Mutating a minibinder against a Cellvibrionales ribosome-associated protein

The target is a ribosome-associated protein from Cellvibrionales: MLEKPSKTSVKNEMRRLRDLGKTLISLTDGTLKKINLPDHIYVSIQLAKKMSSDEAKRRQISFLGKQLRDMEDSDVLRIIKRISSAHGRPNYKLNEVYSWQKKLLLGDINALEEFVTQYPNTDRQKLKNLQRAVFRTRNECNKPKAKKKLFEYITHLVVESSIHS

The starting binder is: SDSDDSSLSLKQSLGFAMLNAAKDAADAEESGSSELEEIIAELFEMYSPREVISHAIDGLRALV

This is the structural model for those sequences.
């Protein structure tokens, strides 16, 4: 049985799509041409850029958000990728984060100590509790949630460390 | 903290991970890299496509 989306979840999704629309409107025409947007999206952005009335611009941004919602998820991701590429490389280590999660979940007895040694800001007890939560989860529906919490904590520590390098 | 969007460092970390997942998915489709496909498949097991888009937008706003 499919889970019903909440009013808050739908509202947050539309707000984020409007935020993407605002980002597109803030880009220079040179950058927008490099993104190779569908024509109807490009026209909507140019109309919003020309509007002087705050109320008119808000309505155009809302319309742009709906246009982005109606696109396939892969096409929206491609747009986001192209904007990101125009502004530089993200500072992240996804394969390193995944490698650490894999080591911790395979029961490597030394993996926790190795992680804490490399990332000294780690709360050892929190990491141990997150690891245990994955092993203790008997419900297959809840195991992805436990993996997600562990992944997010490791990501936070790895990315925090890279800011100082 | 971990529980809402007020934690800028965690939000940025997840956002950057999702931006690279989107890039890697597009590159894997063209190049056929199986290692990256495995990493992306694990990520999409933990997050729905709509969650990936939402986090990627958050990361993008921190970049722009």
């Amino acid at each position: 049985m499919l889970e019903k989306p909440s009013k808050t979840s739908v509202k947050n999704e539309m707000r984020r799509l409007r935020d993407l629309g605002k980002t597109l409107i803030s880009l220079t025409d040179g950058t927008l041409k490099k993104i190779n947007l569908p024509d109807h999206i490009y026209v909507s952005i140019q109309l919003a850029k020309k509007m002087s009335s705050d109320e008119a611009k808000r309505r155009q941004i809302s319309f742009l958000g709906k246009q982005l919602r109606d696109m396939e998820d892969s096409d929206v991701l491609r747009i986001i990728k192209r904007i990101s590429s125009a502004h530089g490389r993200p500072n992240y280590k996804l394969n390193e984060v995944y490698s650490w999660q894999k080591k911790l979940l395979l029961g490597d007895i030394n993996a926790l100590e190795e992680f804490v040694t490399q990332y000294p800001n780690t709360d050892r007890q929190k990491l141990k509790n997150l690891q245990r939560a994955v092993f203790r989860t008997r419900n297959e529906c809840n195991k992805p949630k436990a993996k997600k919490k562990l992944f997010e904590y490791i990501t936070h520590l790895v990315v925090e460390s890279s800011i100082h390098s | 903290s971990d529980s809402d969007d007020s934690s800028l460092s965690l939000k940025q970390s997840l956002g950057f991970a999702m931006l690279n997942a989107a890039k890697d998915a597009a590159d894997a489709e063209e190049s056929g890299s199986s290692e990256l496909e495995e990493i992306i498949a694990e990520l999409f097991e933990m997050y729905s496509p709509r969650e990936v888009i939402s986090h990627a937008i958050d990361g993008l706003r921190a970049l722009v």

All structures and binding effects described here are computed, not measured.

1. Asp27→Thr, in the binder's first helix, leaves predicted binding about the same. Aspartate forms a salt bridge with target Lys81, whereas the neutral threonine finds no steady partner, so that ion pair seems dispensable here. The starting design remains the parent.

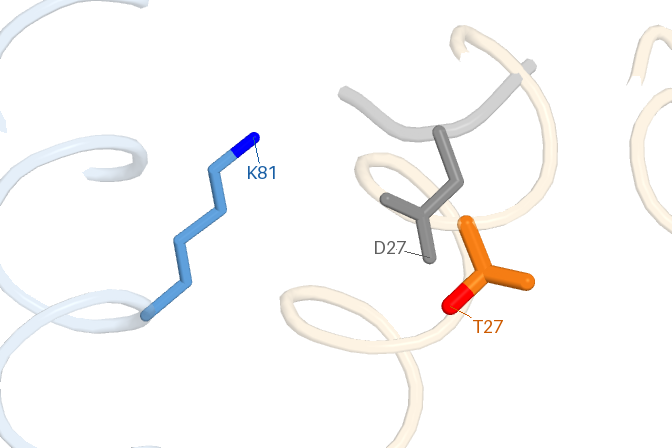
Asp27→Thr beside Lys81, with the old side chain gray, the new one orange and target residues blue. Each close-up shows one of several predicted models, with close polar atoms joined by dashes; the text goes by what most predictions agree on, which may be fewer bonds.

2. With Asp2→Arg and Phe16→Asn, predicted binding is weaker, and the binder cannot be placed reliably. In the parent, Asp2 pairs with target Lys126 and Phe16 rests against target Pro90. Either reversing the charge or removing the nonpolar ring could be responsible, and neither mutation is kept.

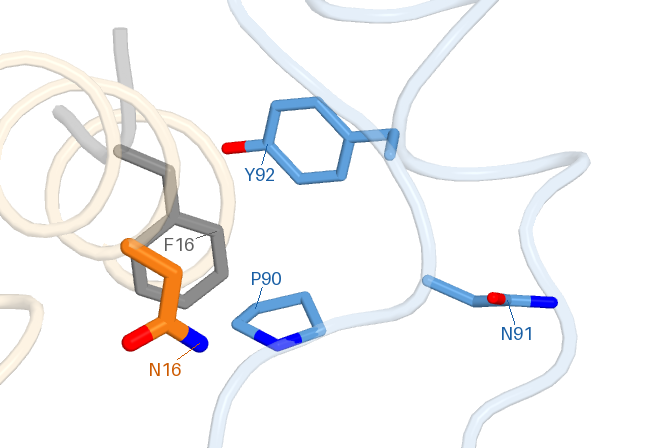
Phe16→Asn with target Pro90, Asn91 and Tyr92.

3. Phe16→Leu with Ala17→Val gives a predicted gain. Leucine gives up target Pro90 and only grazes Val159. Alanine hardly reaches the target, but valine nestles against its Leu94, Phe151 and Thr155. Filling that largely nonpolar patch is a plausible cause, although the mutations are not separated and binder Glu38 and Arg50 also gain salt bridges. This design becomes the parent.

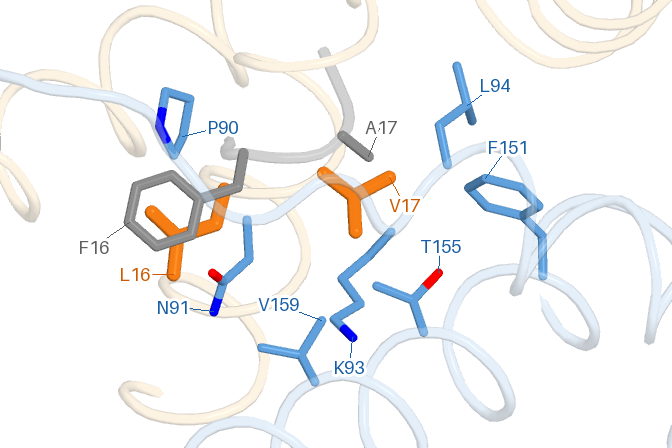
Phe16→Leu and Ala17→Val near target Pro90, Leu94, Phe151, Thr155 and Val159.

4. The modelled interaction gets weaker with Glu38→Gln and Tyr47→Phe. Glutamine loses the glutamate's hydrogen bond to target Tyr98 and its salt bridge to Lys102. Phenylalanine stays against target Lys148 and Phe151 but lacks the hydroxyl to hydrogen-bond with Glu152. The whole binder also shifts, making the cost hard to assign. The parent stands.

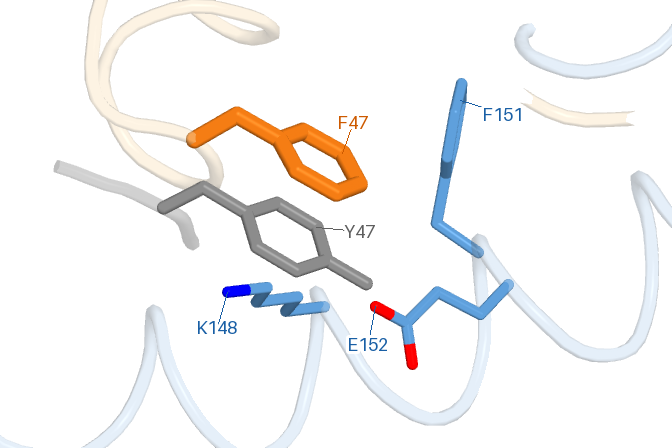
Tyr47→Phe with target Lys148, Phe151 and Glu152.

5. Leu43→Glu and Ile53→His bring a large predicted loss, with no dependable binding geometry. In the parent, Leu43 meets target Phe151, and Ile53 lies against target Asp73, Val76 and Leu77. Both mutations put polar groups into mostly hydrophobic contacts, where shedding water would probably be costly. Both are dropped.

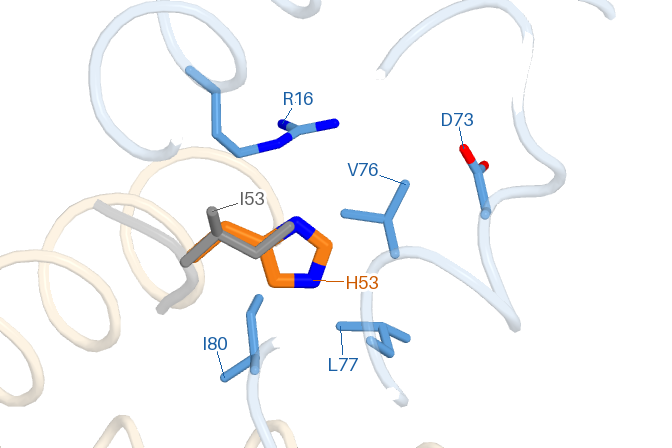
Ile53→His among target Arg16, Asp73, Val76, Leu77 and Ile80.

6. Asn20→Phe together with Glu42→Val is predicted to be very harmful, and the binder's position becomes uncertain. Asn20 normally touches target Pro90, and Glu42 lies along target Tyr98. A rigid ring may not fit beside the proline's loop, or valine may be a poor substitute for the longer glutamate. The parent is retained.

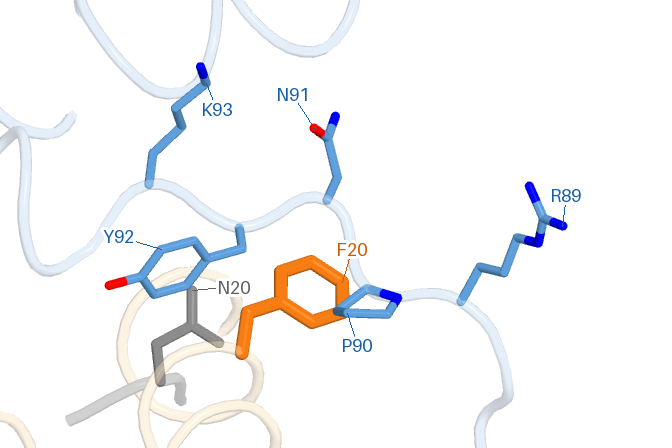
Asn20→Phe beside the target stretch from Arg89 to Lys93.

7. Arg50→Lys and Ile57→Leu are predicted to be harmless, without improving on the parent, which stays. Lysine preserves the salt bridge to target Asp73 but not the one to Glu13. Leucine still meets target Arg16 and Leu20, exchanging Leu17 for Ile80. Each mutation conserves the side chain's character, which probably explains the tolerance.

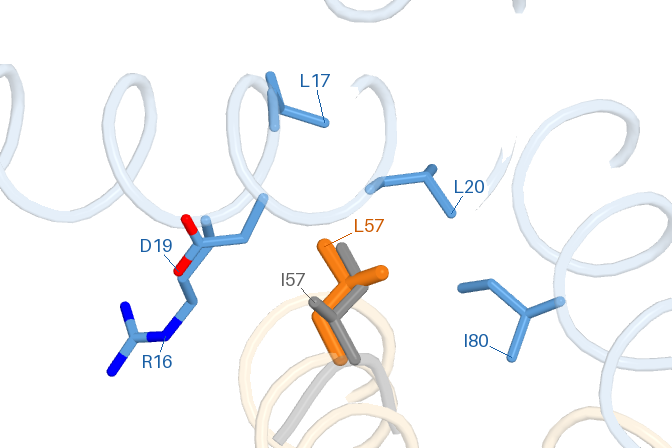
Ile57→Leu with target Arg16, Leu17, Leu20 and Ile80.

8. Predicted binding hardly moves with Pro49→His and Ser54→Tyr. Histidine touches target Asp73, as proline does. Tyrosine keeps the contact and backbone hydrogen bond with target Arg16 and extends to Glu13 and Leu17, while binder Ile57 loses Leu17. The ring may partly be replacing an existing contact. Neither mutation is carried forward.

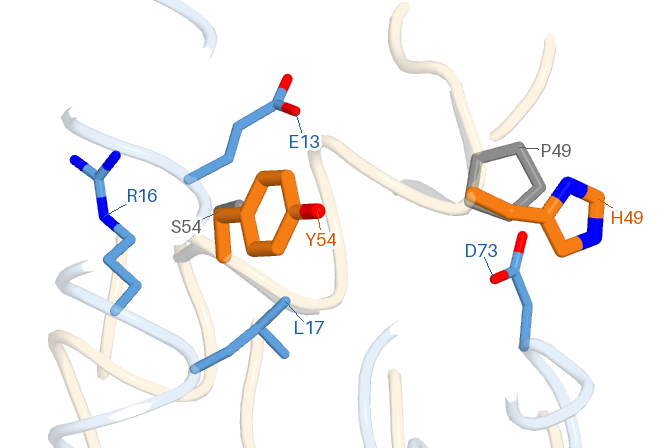
Pro49→His and Ser54→Tyr with target Glu13, Arg16, Leu17 and Asp73.

9. Leu16→Val plus Met46→Tyr makes the modelled interaction weaker. Valine sits more firmly against target Val159, and tyrosine meets the same target residues as methionine: Lys147, Lys148 and Phe151. These contacts do not explain the loss, though the salt bridges from binder Glu38 to target Lys102 and binder Glu51 to target Lys148 disappear. The design is set aside.

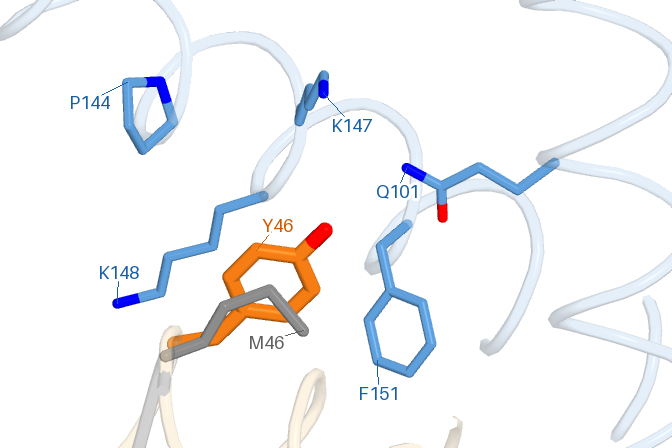
Met46→Tyr near target Lys147, Lys148 and Phe151, with the old binder laid onto the new pose.

10. With Asn20→Glu and Ile39→Met, predicted binding is stronger. Position 20 leaves target Pro90, and the glutamate hydrogen-bonds to the backbone of Tyr92, Lys93 and Leu94 while leaning on Leu94. A carboxylate suits exposed backbone NH groups, which the earlier phenylalanine could not satisfy. Methionine retains isoleucine's contacts with target Leu94, Asn95 and Tyr98, so glutamate is the likelier, though unproven, contributor. Both enter the parent.

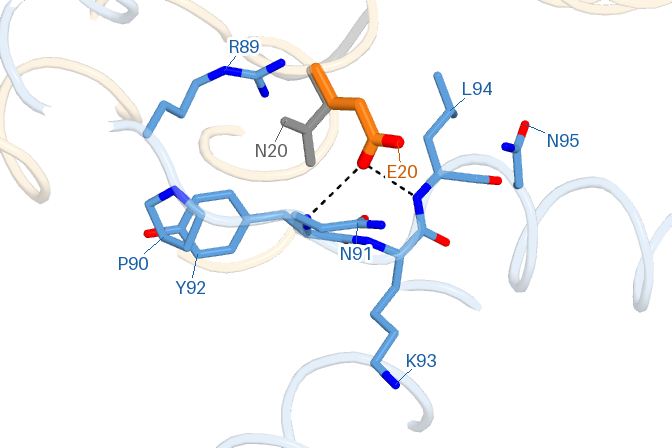
Asn20→Glu along the target stretch from Arg89 to Asn95.

11. Leu19→Ala and Ala22→Gln are predicted to be harmful. Alanine loses leucine's light touch on target Ile80 and Ser84, while glutamine makes fuller contact with target Leu77. Trading a hydrophobic side chain for a polar one along this nonpolar surface may be unfavorable, and Leu19 could also support the binder's own fold. The parent is unchanged.

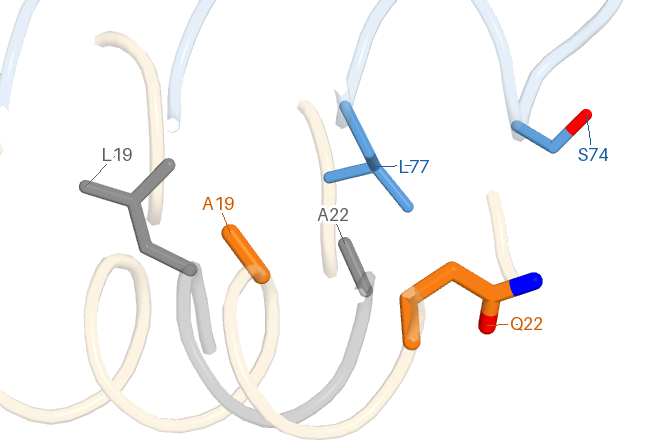
Leu19→Ala and Ala22→Gln with target Ser74 and Leu77, the old binder laid onto the new pose.

12. Ala56→Pro alone gives a predicted loss and is discarded. Alanine fits against target Ile80, which proline only brushes, and binder Ile53 loses contact with target Val76. Proline cannot donate a backbone hydrogen bond, so it probably distorts the binder's third helix where it meets the target.

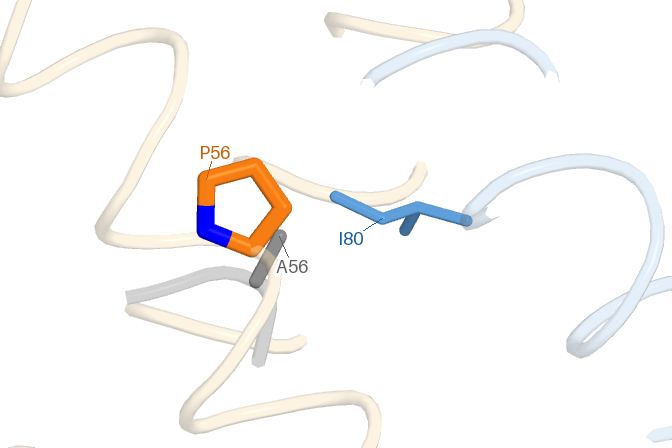
Ala56→Pro beside target Ile80.

13. The modelled interaction gets stronger with Tyr47→Phe and Ser54→Leu, making this the new parent. Phenylalanine again keeps target Lys148 and Phe151 without the Glu152 hydrogen bond, so the hydroxyl is evidently not essential, despite the loss in design 4. Leucine lies along target Glu13 and Arg16, with a backbone hydrogen bond to the latter. Covering their aliphatic stems may help, but tyrosine reached both in design 8 without benefit, so the contacts are an incomplete explanation.

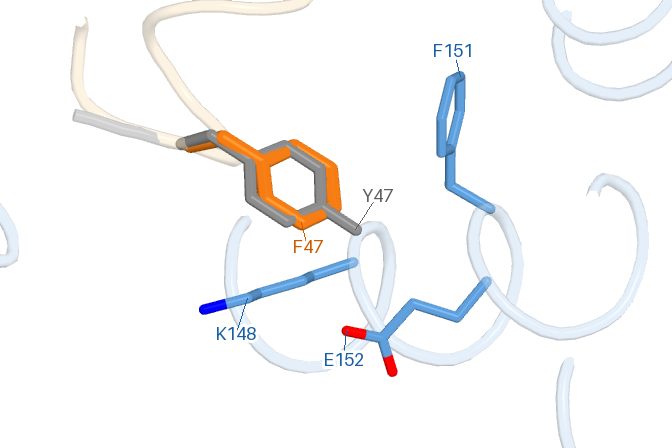
Tyr47→Phe against target Lys148, Phe151 and Glu152.

14. Leu14→Arg with Arg50→Ala leaves predicted binding much weaker, and the binder shifts. Arg14 forms a salt bridge with target Glu152 but gives up leucine's contact with Phe151. Ala50 touches target Leu17 and forfeits the salt bridges to Glu13 and Asp73. Since lysine was tolerated at 50, a positive charge may be what matters there, although losing Leu14 could be equally costly. Neither mutation is kept.

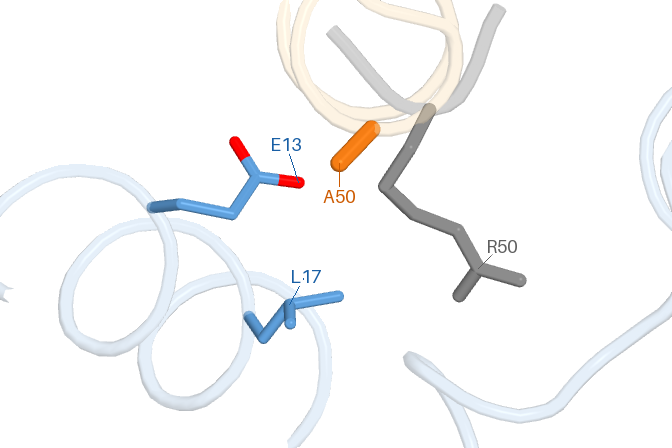
Arg50→Ala near target Glu13 and Leu17, with the old binder laid onto the new pose.

15. Ala26→Val is predicted to be helpful and joins the parent. Alanine only skims target Lys81, whereas valine contacts Leu77, Arg78 and Lys81, and binder Glu30 gains a salt bridge to target Arg78. As the sole mutation, valine earns the credit, probably because its methyl groups fill space between the leucine and the stems of the basic residues.

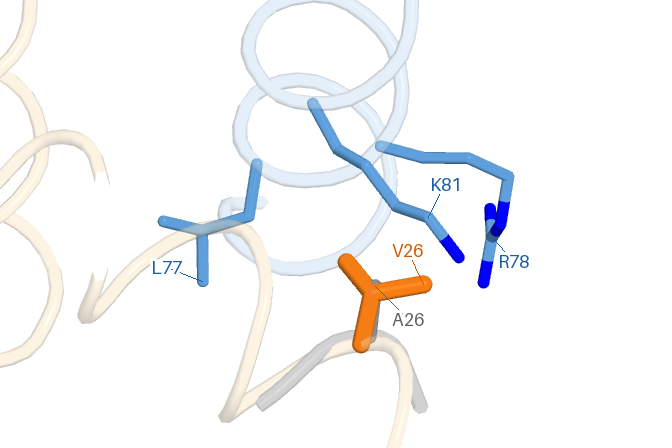
Ala26→Val among target Leu77, Arg78 and Lys81.

16. Ser3→Glu and Ser6→Leu make no clear difference to predicted binding. Neither serine, in the binder's N-terminal loop, holds the target steadily. Glutamate does not either, and leucine merely grazes target Glu152, suggesting that this segment contributes little. The parent stays.

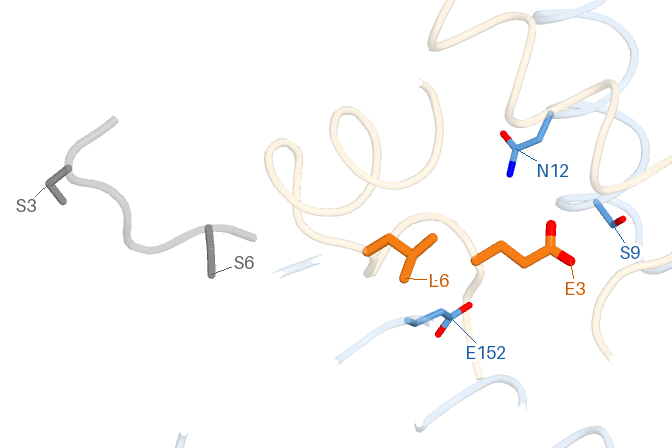
Ser3→Glu and Ser6→Leu with target Ser9, Asn12 and Glu152, the old binder laid onto the new pose.

17. Asp4→Glu with Ser6→Leu is predicted to be neutral, and is not adopted. Neither position has a lasting target contact before or after mutation. The salt bridge from binder Glu30 to target Arg78 disappears without evident cost, so it probably matters less than the neighboring Val26 contacts.

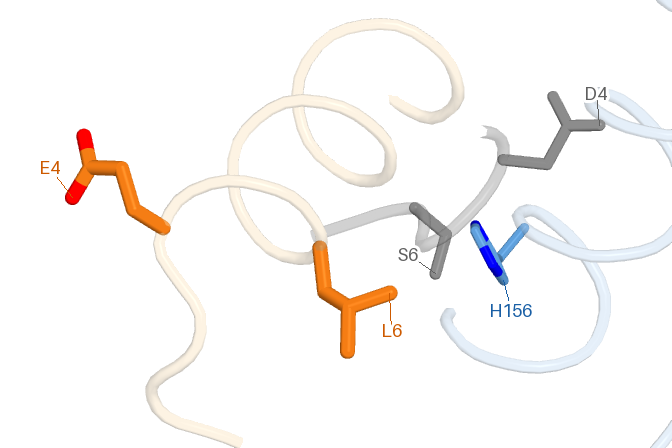
Asp4→Glu and Ser6→Leu with target His156, the old binder laid onto the new pose.

The best design overall is design 15, which carries Phe16→Leu, Ala17→Val, Asn20→Glu, Ala26→Val, Ile39→Met, Tyr47→Phe and Ser54→Leu. Its interface is modelled with confidence, and its predicted binding is much stronger than that of the starting binder.

Its sequence is: SDSDDSSLSLKQSLGLVMLEAAKDAVDAEESGSSELEEMIAELFEMFSPREVILHAIDGLRALV

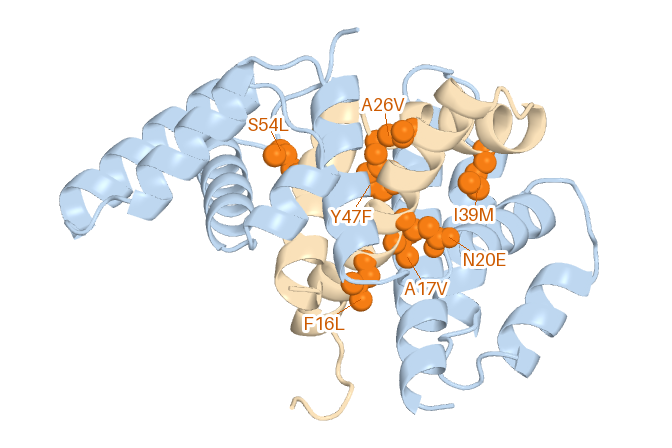
The final complex, with the target pale blue, the binder pale orange and side chains that differ from the start as orange spheres.

For this target, the predictions favor hydrophobic cover of two surfaces. Around target Leu94, Tyr98, Phe151 and Thr155, the binder uses Leu14, Val17, Met39, Leu43, Met46 and Phe47. Along target Leu20, Val76, Leu77 and Ile80, it uses Val26, Ile53, Ala56, Leu60 and isoleucine or leucine at 57, with Leu54 nearby against target Arg16. Valine at 26 is the only improvement isolated by a single mutation.

Among polar side chains, the predictions favor glutamate at binder position 20, facing the target backbone at Lys93 and Leu94, and arginine or lysine at 50, facing target Asp73. Binder Asp58 and Arg61 pair with target Arg16 and Asp19 but are untested, while the salt bridge from binder Asp27 looks optional in the starting design.

The predictions argue against proline at binder position 56 and, from paired mutations only, against charged or polar residues at 14, 43 and 53, a ring at 20 and removal of the charge at 50. The mutations tried at 3, 4 and 6 offer no predicted benefit.